The target is a DUF2442 domain-containing protein from Bacteroidota, possibly just one domain of it.

Target sequence: MNTLERTLSIINVSFKDNSTMILDLSNKRSVYIPLNEFPVIAALTSEERGDFEIIDDEYLSFLEIDEIYSLKELIG

The starting binder is an antibody Fv: VH: QVQLVESGGGVVQPGRSLRLSCAASGFTFSDSSMHWVRQAPGKGLEWVALIFKSPDFQYYSDSVKGRFTISRDNSKNTLYLQLKSLRPDDTAVYYCVGENLGSKRGGFDHWGQGTLVTVSS VL: DIQMTQSPSSLSASIGDRVTITCRASRHINNYLNWYQHKPGRAPKLLIYEASNLEAGVPSRFSGSGSGTDFTFTISSLQPEDFATYYCQQSKKLPFAFGGGTKVDIK

In silico complex, binder last:
């Protein structure tokens, strides 16, 4: 049995105003991401941004967007 | 030891369909993201598709989106690629590929030997 | 999508030579770059992950360096078994793109 390595996971996603995406991470920290860094996400309405899925604790998907965003690219 | 074995390749006419399979062993299949990568004759490696650990989520290259379907059966430790509306430029060796299957963190660390798909009239 | 520009597309070198291959990303990819060796009739093989980490069982004559957009792969002393095509690949952003490959021929 392999020892599982701890990885950083997305616990929750929220949005502040129409300008900031907030990622709550498994290390109990939150990352504040300006939406203008992700123009396709920024173009969603507030309701559409609420329609997201967290995939495998590591990816972010929105119903209205074909792209799937990795945690690596979200937090850079 | 990790083993990935592809099958289902062959010669087909344009517009036809094929289904590729990849039998996996030597690791916990359900805990792994799986990919298909292809190489056309005389060309480089091209990423084709990803299926996540959660099998309801997939991602495709633009070149195959709408025509190919990646799927998995975790109870059979098997990855699939359904190829529809095949074109001559889909001719390639198709590799079943695991991401981070070993104890290492990064990369496509295990590859099958590939299965050849030839699309010609 | 992130484009990976790999150079040269081919090279010839003598046994014992130092070989250098470069890879440039169209966007910053931190250190999320991998290197693969592909020999005719064989499956590709991961050599280096996260720009500079040598995969287990890979000879120490292989190395990688770089971060951001510019990456280098080096074979310090070319051996006869190193005849292959080498590929870089970014793993930061889907879709995970490969470079065009570098064919290494041994004189």
């Amino acid at each position: 049995m392999n020892t599982l390595e701890r990885t950083l996971s997305i616990i929750n996603v929220s949005f502040k105003d129409n300008s900031t995406m907030i990622l709550d991470l498994s290390n109990k920290r939150s990352v504040y991401i300006p939406l203008n860094e992700f123009p396709v996400i920024a173009a969603l309405t507030s309701e559409e941004r609420g329609d997201f899925e967290i995939i495998d604790d590591e990816y972010l998907s929105f119903l209205e967007i074909d792209e799937i965003y990795s945690l690596k690219e979200l937090i850079g | 030891q990790v083993q990935l074995v592809e099958s289902g390749g062959g010669v087909v006419q344009p517009g036809r369909s094929l289904r590729l399979s990849c039998a996996a062993s030597g690791f916990t299949f359900s805990d792994s993201s799986m990919h298909w990568v292809r190489q056309a004759p005389g060309k480089g490696l091209e990423w084709v598709a990803l299926i996540f650990k959660s099998p309801d989520f997939q991602y495709y290259s633009d070149s195959v989106k709408g025509r190919f379907t990646i799927s998995r059966d975790n109870s059979k430790n098997t990855l699939y690629l359904q190829l529809k509306s095949l074109r001559p430029d889909d001719t390639a060796v198709y590799y079943c590929v695991g991401e981070n299957l070993g104890s290492k963190r990064g990369g496509f660390d295990h590859w099958g030997q590939g299965t050849l798909v030839t699309v010609s009239s | 999508d992130i484009q990976m520009t790999q150079s040269p597309s081919s090279l010839s070198a003598s046994i014992g030579d130092r070989v250098t291959i470069t890879c440039r990303a169209s966007r910053h990819i931190n250190n999320y770059l991998n290197w693969y060796q592909h020999k005719p009739g064989r499956a590709p093989k991961l050599l280096i992950y996260e720009a500079s980490n040598l995969e287990a069982g890979v000879p120490s004559r292989f190395s990688g360096s770089g971060s951001g957009t510019d990456f280098t792969f080096t074979i310090s002393s070319l051996q006869p078994e190193d005849f292959a095509t080498y590929y870089c690949q970014q793993s930061k952003k889907l879709p995970f793109a490969f470079g065009g490959g570098t064919k290494v021929d041994i004189k």

The site combines a hydrophobic patch, formed by strand residues Ile55 and Tyr59 and loop residue Ile68, with the acids Glu53, Asp56 and Glu67 and a helix carrying Lys72 and Glu73. Antibody residues are prefixed H: or L: for the heavy or light chain and numbered sequentially along each, while target residues have no prefix. All structures and shifts in binding here are computed, and none has been checked by experiment.

The first mutant pairs H:Lys53→Arg with H:Phe57→Gln in CDR-H2. The lysine rests against Asp56 and hydrogen-bonds to it through its backbone, while the phenylalanine covers Glu53 and Ile55. Predicted affinity falls relative to the starting design. Arginine adds salt bridges to Asp56 and Asp57, and glutamine hydrogen-bonds to Glu53 while still touching Ile55. These polar gains may not repay the loss of the ring, though either replacement could be responsible.

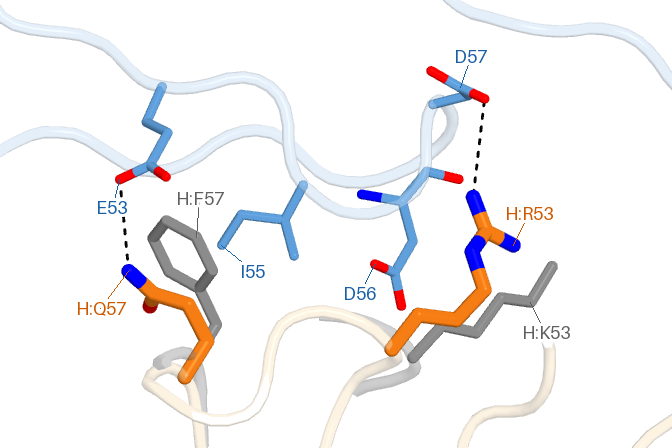
H:Lys53→Arg and H:Phe57→Gln beside Glu53, Ile55, Asp56 and Asp57, with old side chains gray, new ones orange and target residues blue. These views use one predicted model apiece and draw its polar contacts as dashes; the description keeps to bonds found in a majority of the models.

On the light chain, L:Tyr32→Glu comes with L:Lys93→Arg. The CDR-L1 tyrosine lies against Lys72, and the CDR-L3 lysine forms salt bridges with Glu67 and Glu73. This mutant is a poorer predicted binder. Glutamate pairs with Lys72, but arginine bridges only to Glu73, and L:Lys92 loses touch with Lys72. The lost contacts may outweigh the new one.

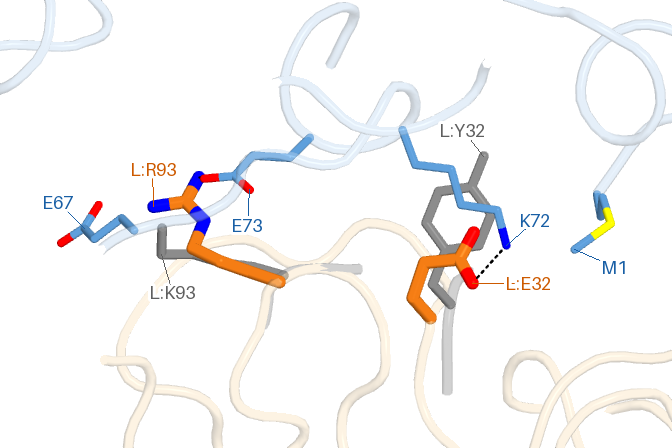
L:Tyr32→Glu and L:Lys93→Arg with Glu67, Lys72 and Glu73.

H:Phe57→Tyr adds a hydroxyl to the ring over Glu53 and Ile55. It is predicted to be harmless, but brings no clear gain and is not kept. Tyrosine makes the same contacts, which suggests that the ring is what counts.

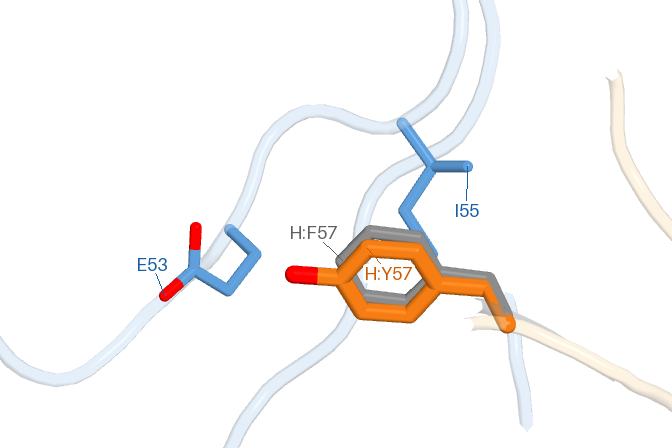
H:Phe57→Tyr next to Glu53 and Ile55.

The next mutant combines H:Phe52→Met and L:Lys93→Ile. This CDR-H2 phenylalanine nestles among Ile55, Asp56, Tyr59 and Ile68, while the lysine pairs with Glu67 and Glu73. Computed binding goes down sharply. The antibody cannot be placed reliably, so its new contacts are unknown. Removing a central ring and a complementary charge together plausibly undermines both chains' hold.

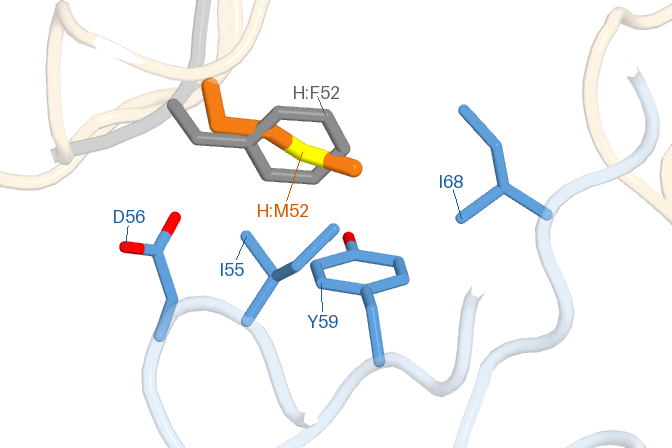
H:Phe52→Met among Ile55, Asp56, Tyr59 and Ile68.

In CDR-H3, H:Arg105→Val replaces a residue that only grazes Glu5, Arg6 and Thr7. Predicted affinity rises, and this mutant becomes the current lead. Valine has no lasting contact with the target, so the contacts do not explain the gain. Removing a flexible positive side chain near Arg6 may help, as may a change in the loop's preferred shape.

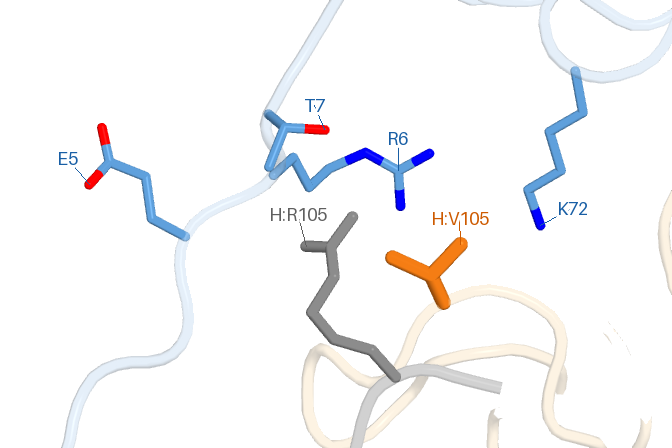
H:Arg105→Val with Glu5, Arg6, Thr7 and Lys72.

H:Ser33→Gly and L:Leu94→Gly are made on that new background. The serine, in CDR-H1, brushes Asp56, and the leucine, in CDR-L3, sits against Tyr59 and Ile68. The pair is predicted to be very harmful, and no dependable binding geometry emerges. Glycine would leave part of the hydrophobic patch uncovered and could loosen either loop, but the replacements' effects cannot be separated.

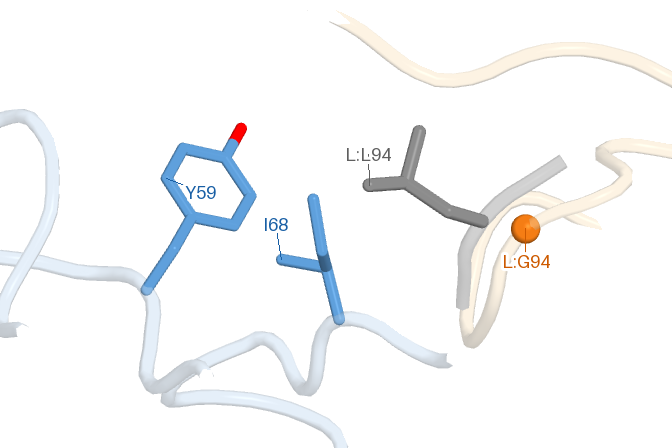
L:Leu94→Gly beside Tyr59 and Ile68.

H:Phe57→Glu puts an acid in place of the ring that covers Glu53 and Ile55. The mutant underperforms badly in silico. Glutamate still reaches Ile55, but its negative charge sits close to Glu53, and neighboring hydrogen bonds to Asp56 rearrange. Repulsion on top of lost aromatic packing is the likely cause.

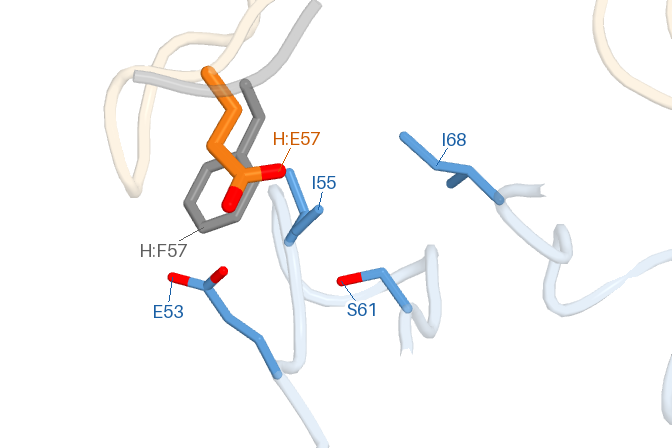
H:Phe57→Glu with Glu53, Ile55, Ser61 and Ile68.

Next come H:Gly106→Asn in CDR-H3 and L:Ser91→Leu in CDR-L3. The glycine has no consistent partner on the target, while the serine's backbone hydrogen-bonds to Lys72. Computed binding goes up, and both replacements join H:Val105 in the current lead. Asparagine also makes no stable contact, and leucine merely skims Lys72 without the hydrogen bond. Contacts therefore offer no explanation, though one or both replacements might steady the loops.

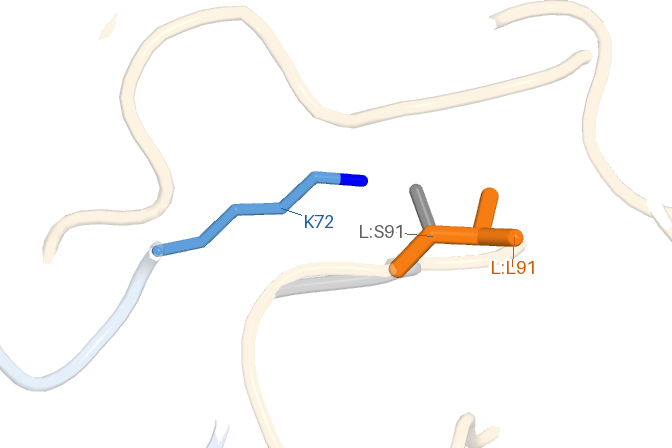
L:Ser91→Leu near Lys72.

H:Phe52→Gly is paired with H:Lys104→Gln. The phenylalanine occupies the hydrophobic patch, and the CDR-H3 lysine leans on Thr7. The result is a far poorer predicted binder. Glycine retains only a faint touch on Asp56, and glutamine's backbone hydrogen-bonds to Arg6. The antibody shifts, taking H:Phe57 off Glu53 and bringing H:Glu99 near the like-charged Glu58. This is consistent with the ring at H:52 anchoring the antibody's position.

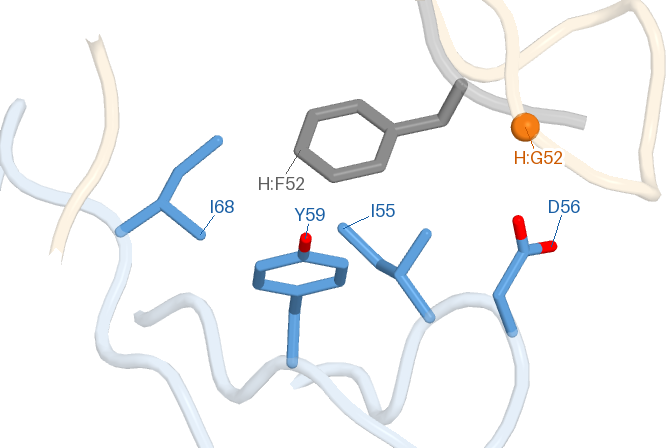
H:Phe52→Gly with Ile55, Asp56, Tyr59 and Ile68.

Another mutant changes both CDR-H2 phenylalanines, with H:Phe52→Tyr at the hydrophobic patch and H:Phe57→Gln over Glu53 and Ile55. Predicted affinity falls steeply, and the complex has no trustworthy arrangement. The added hydroxyl may fit poorly in the patch, but the other ring is lost at the same time, so tyrosine cannot be singled out.

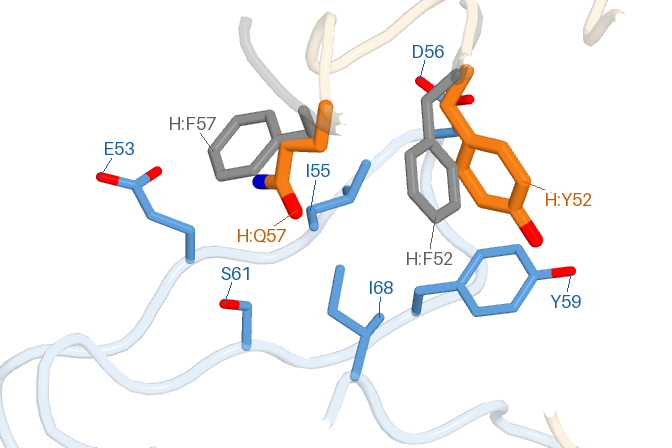
H:Phe52→Tyr and H:Phe57→Gln overlaid on the current lead's pose, with Glu53, Ile55, Asp56, Tyr59 and Ile68.

H:Phe52→Leu and L:Leu91→Asp alter the ring amid Ile55, Asp56, Tyr59 and Ile68 and the leucine that skims Lys72. Together they are predicted to be strongly harmful. Aspartate gains a salt bridge and a backbone hydrogen bond to Lys72, but H:Leu52 reaches only Tyr59. L:Leu94 also leaves Tyr59, and L:Lys92 lets go of Ser70 and Lys72. Leucine probably cannot span the patch as a broad ring does, and the aspartate may also disturb CDR-L3.

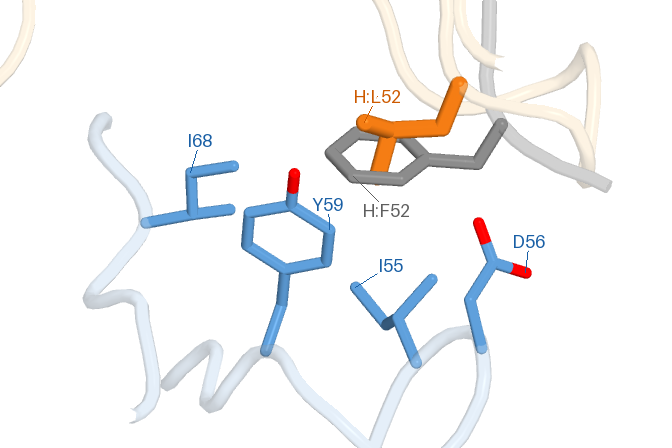
H:Phe52→Leu alongside Ile55, Asp56, Tyr59 and Ile68.

H:Lys104→His accompanies L:Tyr32→Asp, changing residues that rest on Thr7 and Lys72, respectively. Computed binding goes down by a wide margin. Histidine gives up Thr7 for a glancing contact with Arg6, while aspartate stays against Lys72 and forms a salt bridge. That bridge seems insufficient to offset the loss of the ring, the Thr7 contact or both.

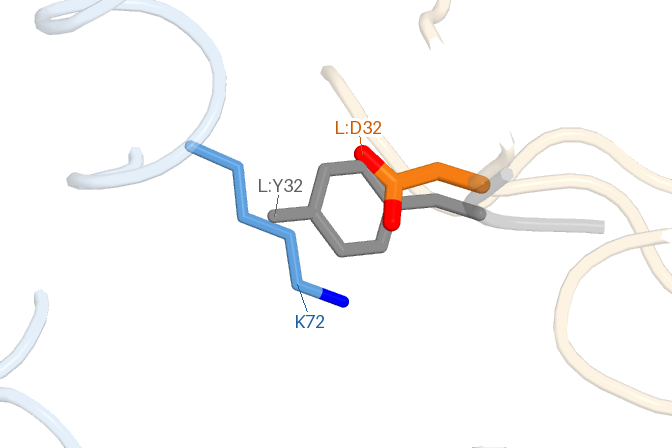
L:Tyr32→Asp beside Lys72.

L:Lys93→Arg now appears alone, at the lysine that links Glu67 and Glu73. It underperforms the current lead in silico. As before, arginine holds Glu73 and misses Glu67. The charge is unchanged, so lysine's compact tip probably fits between these acids better than arginine's broad, flat one.

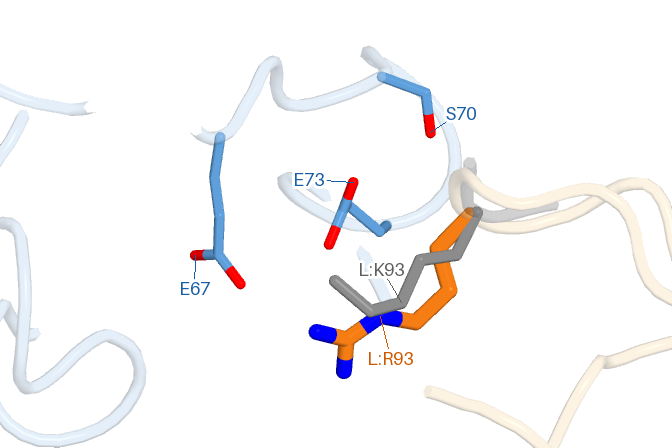
L:Lys93→Arg with Glu67, Ser70 and Glu73.

One position earlier, L:Lys92→Tyr replaces a residue that lies along Lys72 and Glu73 and hydrogen-bonds to Ser70 through its backbone. Predicted affinity is about the same, and the lysine stays. Tyrosine preserves these contacts and adds Gly76, while H:Asn106 and L:Leu91 gain hydrogen bonds to Lys72. The position may be tolerant because its backbone bond needs no particular side chain.

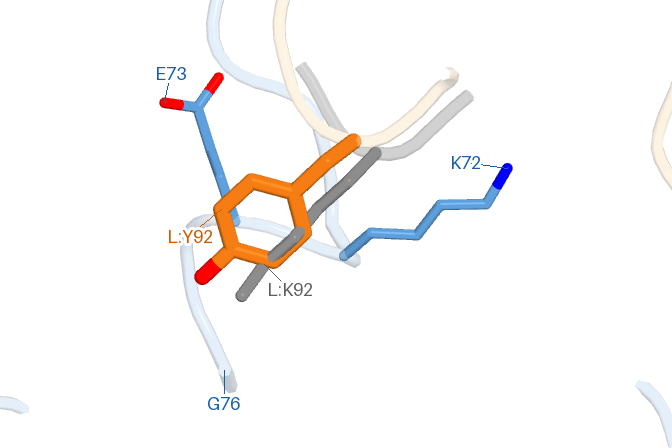
L:Lys92→Tyr near Lys72, Glu73 and Gly76.

In CDR-L2, L:Glu50→His changes a residue in marginal contact with Met1. Computed binding holds roughly level, so the current lead is unchanged. Histidine finds no regular partner, and the backbone of L:Leu91 picks up a hydrogen bond to Lys72. The position appears too peripheral to matter much.

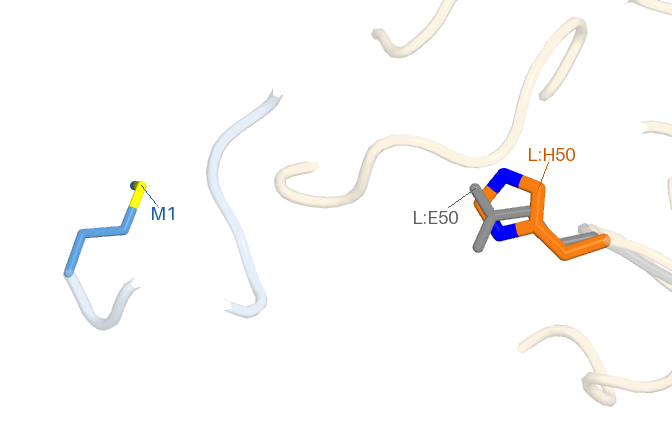
L:Glu50→His with Met1.

L:Tyr32→Asp, on its own, replaces the ring lying against Lys72. This mutant is a much poorer predicted binder. Aspartate forms a salt bridge with Lys72, but neither it nor L:Lys92 now packs against that residue. Lysine has a long hydrocarbon stem, and a ring covering it is probably worth more than a charge pair that must compete with water. The milder result with the earlier glutamate mutant might reflect that side chain's longer reach.

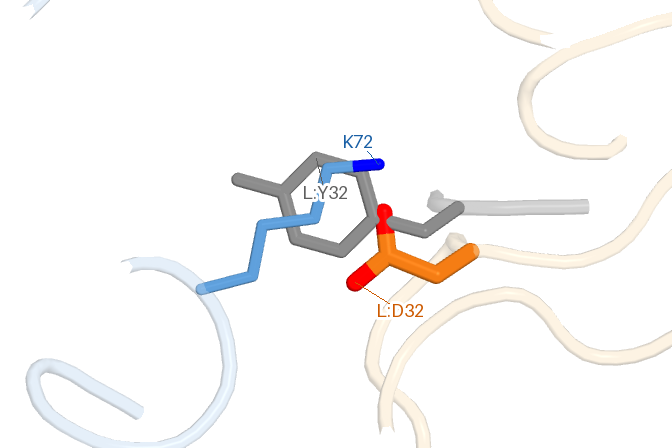
L:Tyr32→Asp and the target's Lys72.

The best design overall carries H:Arg105→Val, H:Gly106→Asn and L:Ser91→Leu. It is a far better predicted binder than the starting antibody, and its interface is modelled with confidence.

Final sequence: VH: QVQLVESGGGVVQPGRSLRLSCAASGFTFSDSSMHWVRQAPGKGLEWVALIFKSPDFQYYSDSVKGRFTISRDNSKNTLYLQLKSLRPDDTAVYYCVGENLGSKVNGFDHWGQGTLVTVSS VL: DIQMTQSPSSLSASIGDRVTITCRASRHINNYLNWYQHKPGRAPKLLIYEASNLEAGVPSRFSGSGSGTDFTFTISSLQPEDFATYYCQQLKKLPFAFGGGTKVDIK

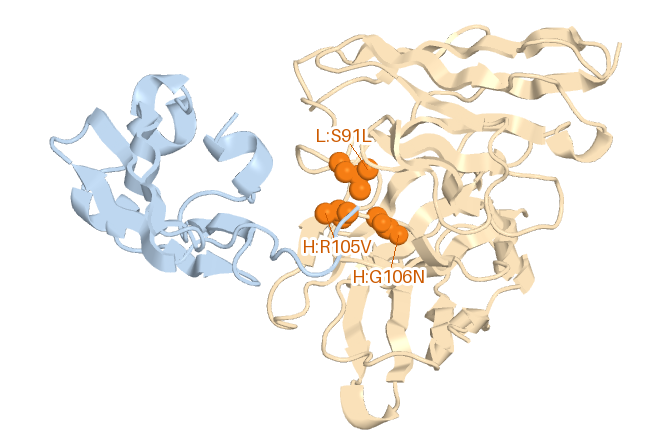
The final complex, with the target pale blue, the antibody pale orange and the side chains that differ from the start as orange spheres.

Against this target, the predictions favor hydrophobic cover for Ile55, Tyr59 and Ile68, supplied by H:Phe52 and L:Leu94 with support from H:Tyr59 and a phenylalanine or tyrosine at H:57. The evidence for H:Phe52 and L:Leu94 comes only from paired replacements. Around that core, they favor tyrosine at L:32 against Lys72 and lysine at L:93 between Glu67 and Glu73. Backbone hydrogen bonds from H:Lys53 and H:Ser54 to Asp56, and from L:92 to Ser70, round out the main contacts, with either lysine or tyrosine accepted at L:92.

The predicted gains come from positions with little direct contact: valine at H:105, and asparagine at H:106 together with leucine at L:91. The predictions argue against putting an acid next to Glu53, shrinking the side chains over the hydrophobic patch, treating arginine as equivalent to lysine at L:93, or giving up a well-placed aromatic ring for a new salt bridge.